# Interface edits in a minibinder against a bacterial sortase

Target, bacterial sortase: MILYHGSNLAIIKPDILHSRSRVDFGQGFYLTPHYEQAKQWCRKFMTLKKTGVISSYEFDTSAYKECKVLRFDYYDEKWLDFIVGCRSGKPADDYDIIEGGVANDKVFNTIELFLSDLIDKKEVIKRLKYEKPNWQICLKKQCVIDKYLKFTGSEAL

Starting minibinder: MLSNEQLMELFVDRFVKYRETAETIALLPGFPEKERKKFLKKGLSQLEIYMDEVQKLIKETKKQGNKKYYKAFKGLYNRMKSLYEEYKNQ

Modelled complex:
């Protein structure tokens, strides 16, 4: 399957060791099957007067049979608990691949109200029910990247 | 005149936007390290302004006896402070 990564330069050889750990699904290399999602992510760099670059990859889907995979189909209580844990530094090293919806500014604003005890988990899930989820695939380990992910090209925006 | 709910939503939005921008910059490959550090430190003064305003809201809600929003603003302040200390020490 074809996957995309938005950045300020082409990422020919992704390296997990230089990623930060306090992100959605923890440390890893983040990809999306949706070209427009990668393009939208690049717009953050372009507002900082940096070039946006979309890297393209072929992902060997045999990985889903051979690796330990965690998948969140919805913004639900399990997804919320996992995201909050990872962003507060809880390790997510038990999985090779984690995939699901990514938080946007509206989702993060809702999570902050939850952390402030102004809304409960049920209200968070109710509010997020109407958010259009973006899809991310996080490759958690270098060996997964090296075995299953092949760079196929890049496009400057 | 903004309500406590409206003020909480305002400063949550400001904090989230600051944090997500700072984390995006921190993760960019090929961004010169001196320039990255300079940007993150420059943004600390903006975060300090937000923290000072939230401290005023903590005091106001305490004086009013509004336990719900007192605790909410105090929690937000503590998360702002945690991020401030993280970037201050880089």
């Amino acid at each position: 399957m074809i996957l995309y990564h938005g950045s300020n330069l082409a990422i020919i050889k992704p390296d997990i060791l230089h990623s930060r750990s306090r992100v959605d699904f923890g440390q890893g290399f983040y990809l999306t099957p949706h070209y427009e999602q990668a393009k939208q992510w690049c717009r953050k760099f372009m507002t900082l007067k940096k070039t946006g670059v979309i890297s393209s990859y072929e992902f060997d889907t045999s990985a889903y049979k051979e690796c330990k995979v965690l998948r969140f189909d919805y913004y639900d209580e399990k997804w919320l608990d996992f995201i909050v844990g990872c962003r507060s530094g809880k390790p997510a090293d038990d999985y090779d691949i984690i995939e699901g919806g990514v938080a946007n500014d509206k989702v993060f604003n809702t999570i902050e109200l939850f952390l402030s005890d102004l809304i409960d988990k049920k209200e968070v899930i109710k509010r997020l029910k109407y958010e259009k989820p973006n899809w991310q695939i996080c490759l958690k380990k270098q060996c997964v990247i090296d075995k299953y992910l092949k760079f196929t090209g890049s496009e400057a925006l | 005149m903004l309500s406590n709910e409206q003020l909480m939503e305002l400063f949550v939005d400001r904090f989230v936007k600051y944090r997500e921008t700072a984390e995006t910059i921190a993760l960019l490959p090929g961004f010169p390290e001196k320039e990255r550090k300079k940007f993150l430190k420059k943004g600390l003064s903006q975060l300090e302004i937000y923290m000072d305003e939230v401290q005023k809201l903590i005091k106001e809600t305490k004086k009013q006896g509004n336990k719900k929003y007192y605790k909410a603003f105090k929690g937000l302040y503590n998360r702002m402070k945690s991020l401030y200390e993280e970037y201050k020490n880089q």

All structures and outcomes described here are computed predictions, and none has been measured experimentally.

## 1. L to D at position 27

The binder is modified by L to D at position 27, and its predicted affinity for the target holds about steady. In the binder's first helix, L27 rests against target R20. The aspartate keeps that contact and adds a hydrogen bond to the R20 backbone, a gain perhaps offset by the cost of removing water from a carboxylate. The starting design remains the reference.

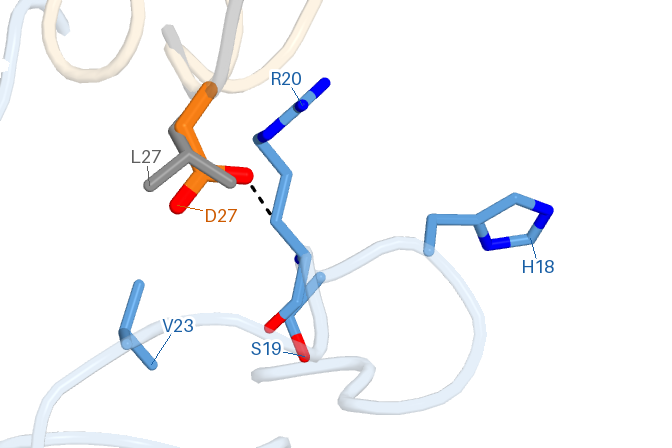
L to D at binder position 27, with the old side chain in gray, the new one in orange, and target H18, S19, R20 and V23 in blue. Here and below, any dashes link polar atoms that lie close in one sampled model; the discussion ignores those that don't recur across predictions.

## 2. E to S at position 20

With E to S at position 20, the modelled interaction benefits. The glutamate, in the first helix, forms a salt bridge with target R87 and lies against target F108. Serine exchanges these for hydrogen bonds to target K44 and D105. A small, neutral side chain may suit the neighbourhood of acidic D105 better than another negative charge. This candidate becomes the reference.

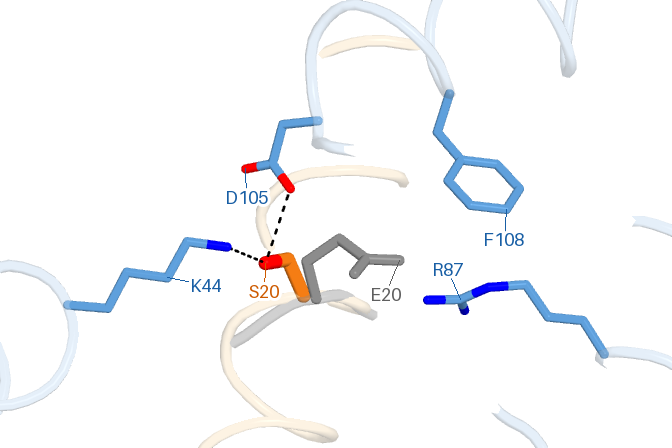
E to S at binder position 20, with target K44, R87, D105 and F108.

## 3. A to I at position 72

Predicted affinity for A to I at position 72 is severely compromised. A72, in the binder's third helix, sits against target L118. The candidate cannot be placed reliably on the target, so its contacts are unknown, but the branched isoleucine is plausibly too bulky for this spot. The edit is dropped.

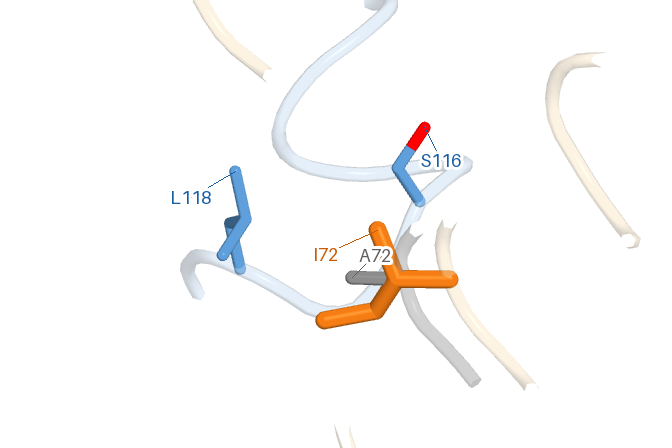
A to I at binder position 72, with target S116 and L118.

## 4. R to Q at position 79

The binder receives R to Q at position 79, and its computed affinity falls steeply. From the third helix, the arginine forms a salt bridge with target E112, touches target L115 and donates a hydrogen bond to target S116. The shorter, neutral glutamine manages only a hydrogen bond to E112, and binder S20 also loses its bond to target D105. Both charge and reach appear to matter, and the reference keeps R79.

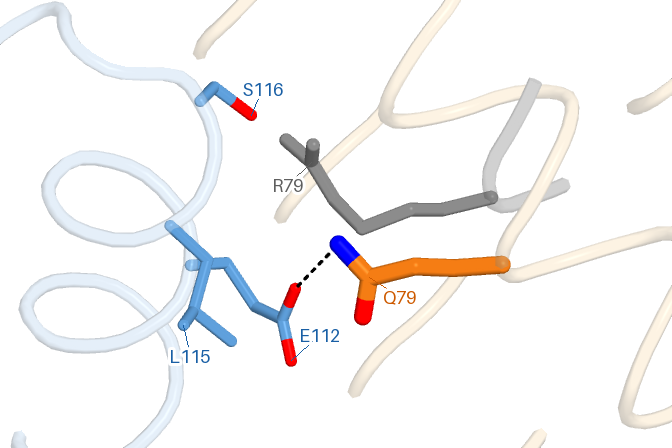
R to Q at binder position 79, with target E112, L115 and S116.

## 5. I to V at position 25 and L to A at position 76

With I to V at position 25 and L to A at position 76, the predicted interaction suffers greatly. Binder I25, in the first helix, leans on target L48, whereas valine finds no lasting partner. Position 76, in the third helix, only grazes target E112 with either side chain. The binder shifts, bringing its F11 onto target E112, L113 and S116 and separating its D13 from target N109. Either truncation could be responsible, and neither is kept.

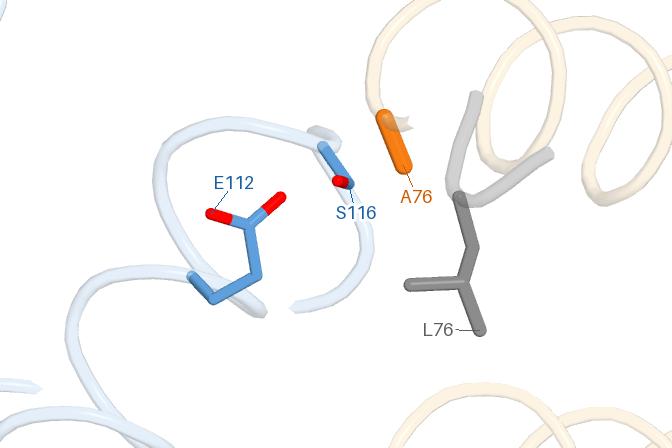
L to A at binder position 76, with target E112 and S116.

## 6. F to L at position 15 and R to Q at position 79

Expected affinity for F to L at position 15 with R to Q at position 79 is greatly reduced. In the reference, binder F15 and R79 converge on target E112 from the first and third helices. The candidate yields no dependable bound structure. Since the glutamine is already very damaging alone, the leucine's effect cannot be separated. Both edits are discarded.

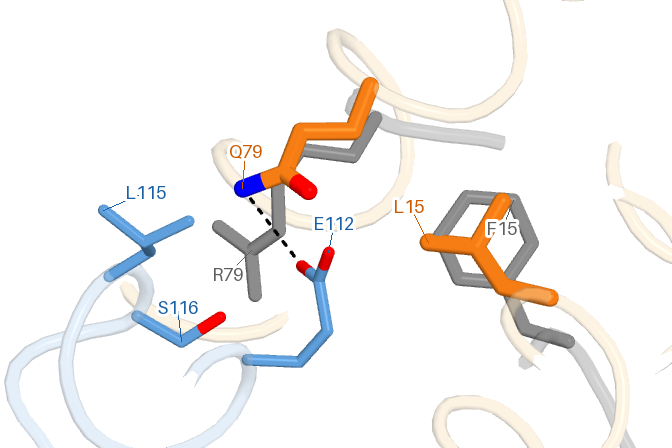
F to L at binder position 15 and R to Q at position 79, with target E112, L115 and S116.

## 7. E to V at position 9

The binder is altered by E to V at position 9, and its modelled affinity is essentially unchanged. Neither side chain at this first-helix position touches the target consistently, which probably explains the tolerance. Binder R79 gains a hydrogen bond to the backbone of target L115 without evident benefit. The reference stands.

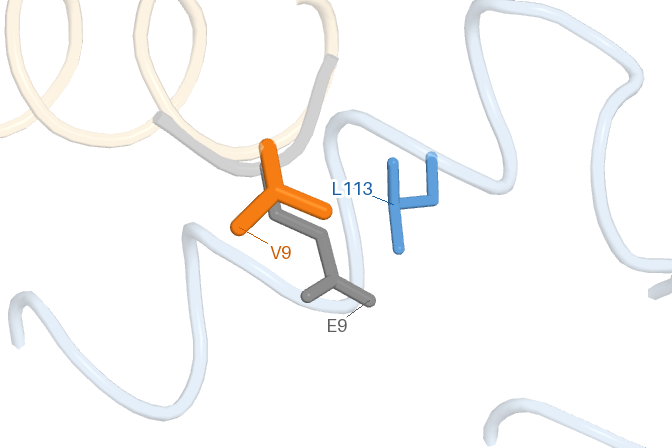
E to V at binder position 9, with target L113.

## 8. M to Y at position 8 and V to H at position 12

With M to Y at position 8 and V to H at position 12, the computed interaction deteriorates sharply. On the binder's first helix, M8 meets target L118, and V12 nestles against target N109 and E112. Larger, more polar rings may fit these sites poorly, but the candidate's placement is too uncertain to show this, and neither edit is tested alone. The reference is unchanged.

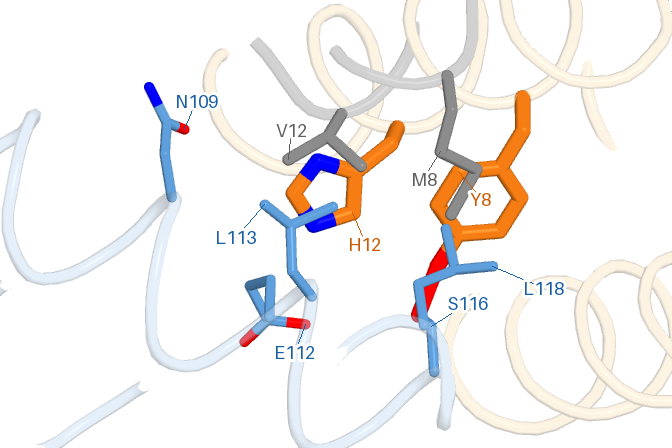
M to Y at binder position 8 and V to H at position 12, with target N109, E112, L113, S116 and L118.

## 9. S to E at position 20 and R to Q at position 79

Predicted affinity for S to E at position 20 with R to Q at position 79 is far lower. Binder E20 touches target F108 but lacks the serine's hydrogen bonds. Binder Q79 hydrogen-bonds to target R87 and E112, giving up the arginine's salt bridge and its hold on target L115 and S116. Elsewhere, binder E23 loses its salt bridge to target R87, and a new one between binder E86 and target R22 apparently cannot compensate. Neither edit is carried forward.

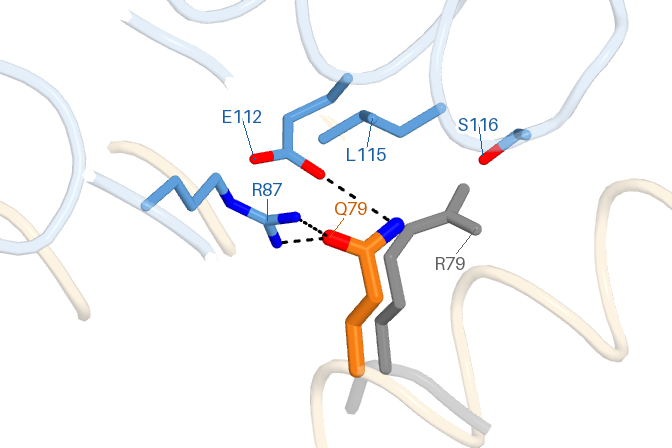
R to Q at binder position 79, with target R87, E112, L115 and S116.

## 10. F to M at position 15 and K to Y at position 68

The binder takes on F to M at position 15 and K to Y at position 68, and its expected affinity drops sharply. Methionine preserves the phenylalanine's contact with target E112. In the third helix, lysine lies against target L118, whereas tyrosine only brushes target D117 and L118. The binder settles differently, its F11 reaching target L113, S116 and L118 as its M8 leaves L118. Disturbed packing there may contribute, though neither edit can be singled out. Both are dropped.

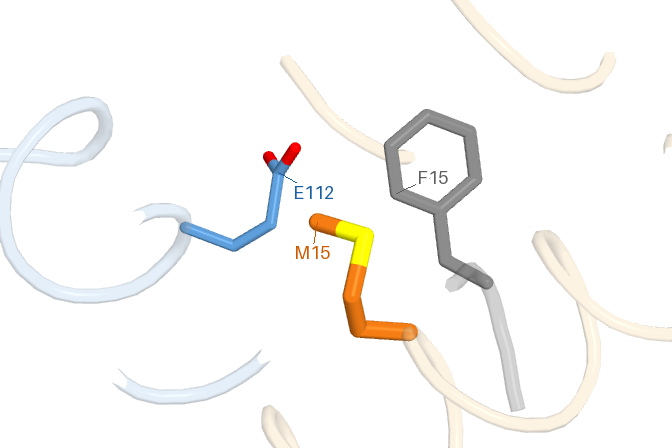
F to M at binder position 15, with target E112.

## 11. V to S at position 12 and F to A at position 31

With V to S at position 12 and F to A at position 31, the modelled interaction suffers heavily. Binder V12 contacts target N109 and E112, while F31, in a binder loop, lies against target K50. Both edits remove nonpolar surface, a possible cause, but no trustworthy complex emerges and their shares are unknown. The reference retains both original residues.

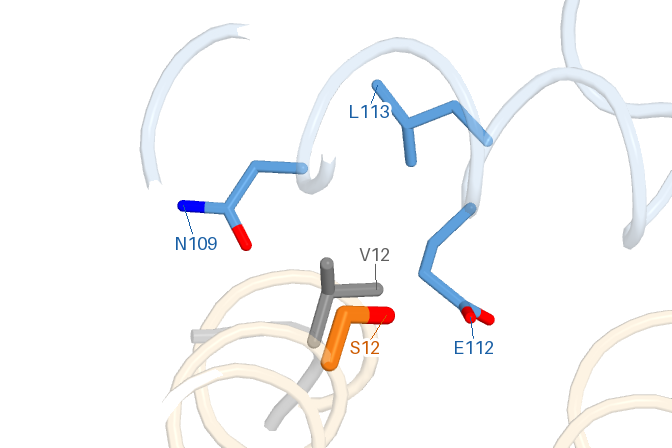
V to S at binder position 12, with target N109, E112 and L113.

## 12. R to Y at position 79

Computed affinity for R to Y at position 79 is severely impaired. No reliable arrangement is found to compare with the arginine's contacts at target E112, L115 and S116. Tyrosine is large and can hydrogen-bond but, like glutamine, is uncharged, which suggests that the salt bridge is important. Arginine stays.

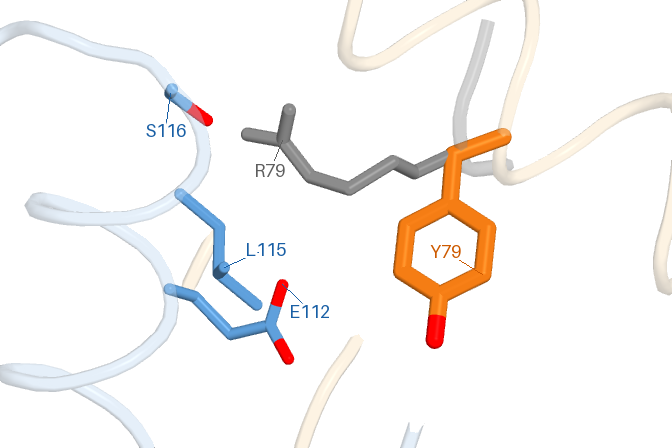
R to Y at binder position 79, with target E112, L115 and S116.

## 13. G to K at position 75

The binder is modified by G to K at position 75, and its predicted affinity rises. The glycine, in the third helix, has no persistent target contact. Lysine extends along target S116 and D117 and forms a salt bridge with the latter. Binder R79 also gains hydrogen bonds to the backbone of target E112 and L115, and binder T24 meets target W41. The new charge pair probably helps, and replacing glycine may steady the helix. This candidate becomes the reference.

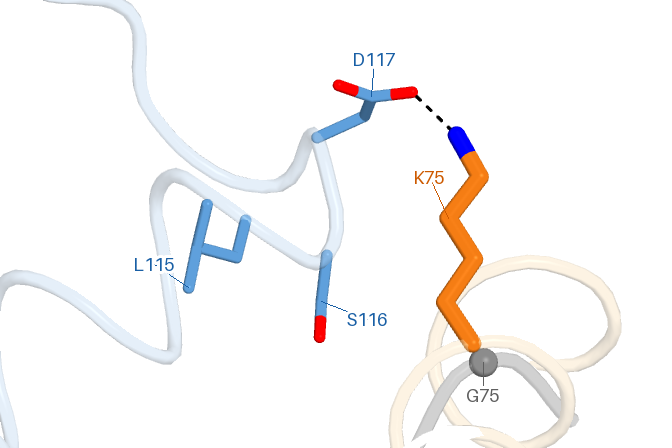
G to K at binder position 75, with target L115, S116 and D117.

## 14. D to G at position 13 and L to D at position 27

With D to G at position 13 and L to D at position 27, the predicted interaction strengthens. Position 13, in the first helix, loses its hydrogen bond to target N109 and now scarcely reaches it. Binder D27 keeps the leucine's contact with target R20 and adds a salt bridge, while binder E86 loses its own bridge to that arginine. Aspartate 27 made little difference in the starting design and glycine 13 is never tested alone, so neither can take the credit. Both enter the reference.

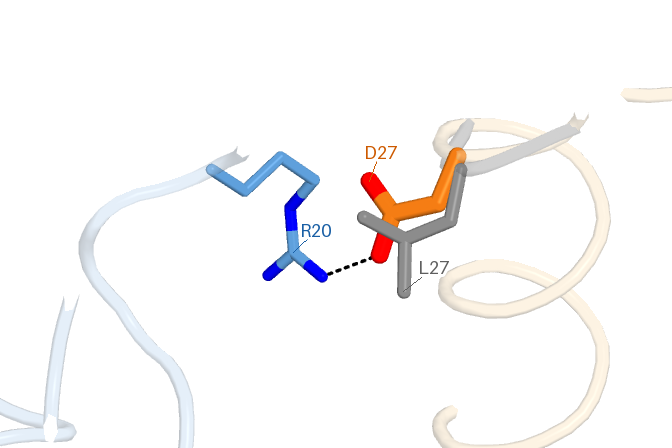
L to D at binder position 27, with target R20.

## 15. S to E at position 20

Modelled affinity for S to E at position 20 is reduced. Glutamate gives up the serine's hydrogen bond to target D105, contacts target F108 and pairs with target R87. Binder E23 meanwhile loses its salt bridge to R87, so the new pairing may bring no net gain, and binder T24 parts from target F45. The result agrees with candidate 2, and serine is retained.

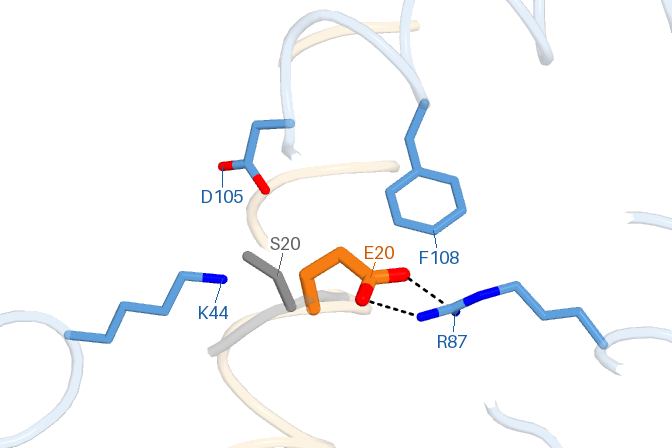
S to E at binder position 20, with target K44, R87, D105 and F108.

## Final design and target preferences

The best design is candidate 14, which carries G13, S20, D27 and K75 and is predicted to bind far better than the start, with a confidently modelled interface.

Final sequence: MLSNEQLMELFVGRFVKYRSTAETIADLPGFPEKERKKFLKKGLSQLEIYMDEVQKLIKETKKQGNKKYYKAFKKLYNRMKSLYEEYKNQ

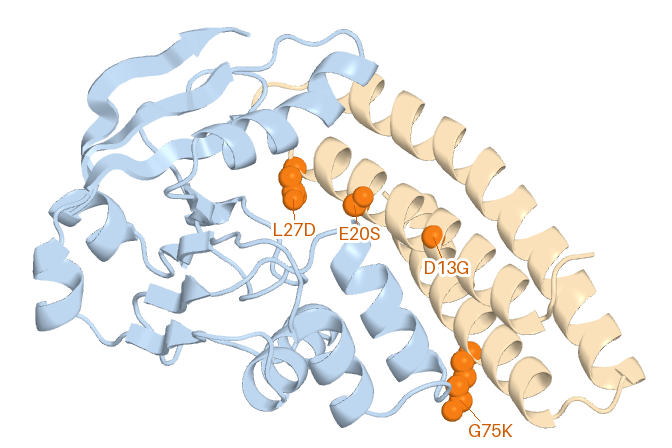
The whole final complex, with the target in pale blue, the binder in pale orange and side chains that differ from the start as orange spheres.

The predictions favor long, positive side chains on the binder's third helix: R79 for target E112, L115 and S116, and K75 for target D117. On the first helix they favor a small, neutral hydrogen-bonding residue at position 20, facing target D105. Acidic binder residues E23 and D27 pair with target R87 and R20 respectively, although their individual value is not established.

Packing supplies much of the rest. Binder M8, K68, Y69 and the small A72 surround target L118, and binder V12, F15 and V16 cover the target helix from D105 to E112. Binder I25, L28 and F31 offer nonpolar side chains to target L48, F45 and K50 respectively.

The predictions disfavor glutamine or tyrosine at binder position 79, isoleucine at 72 and glutamate at 20. The paired edits at 8 and 12, 12 and 31, 15 and 68, and 25 and 76 are also best avoided, though their separate effects are unresolved. Position 9, which has no steady partner, tolerates valine.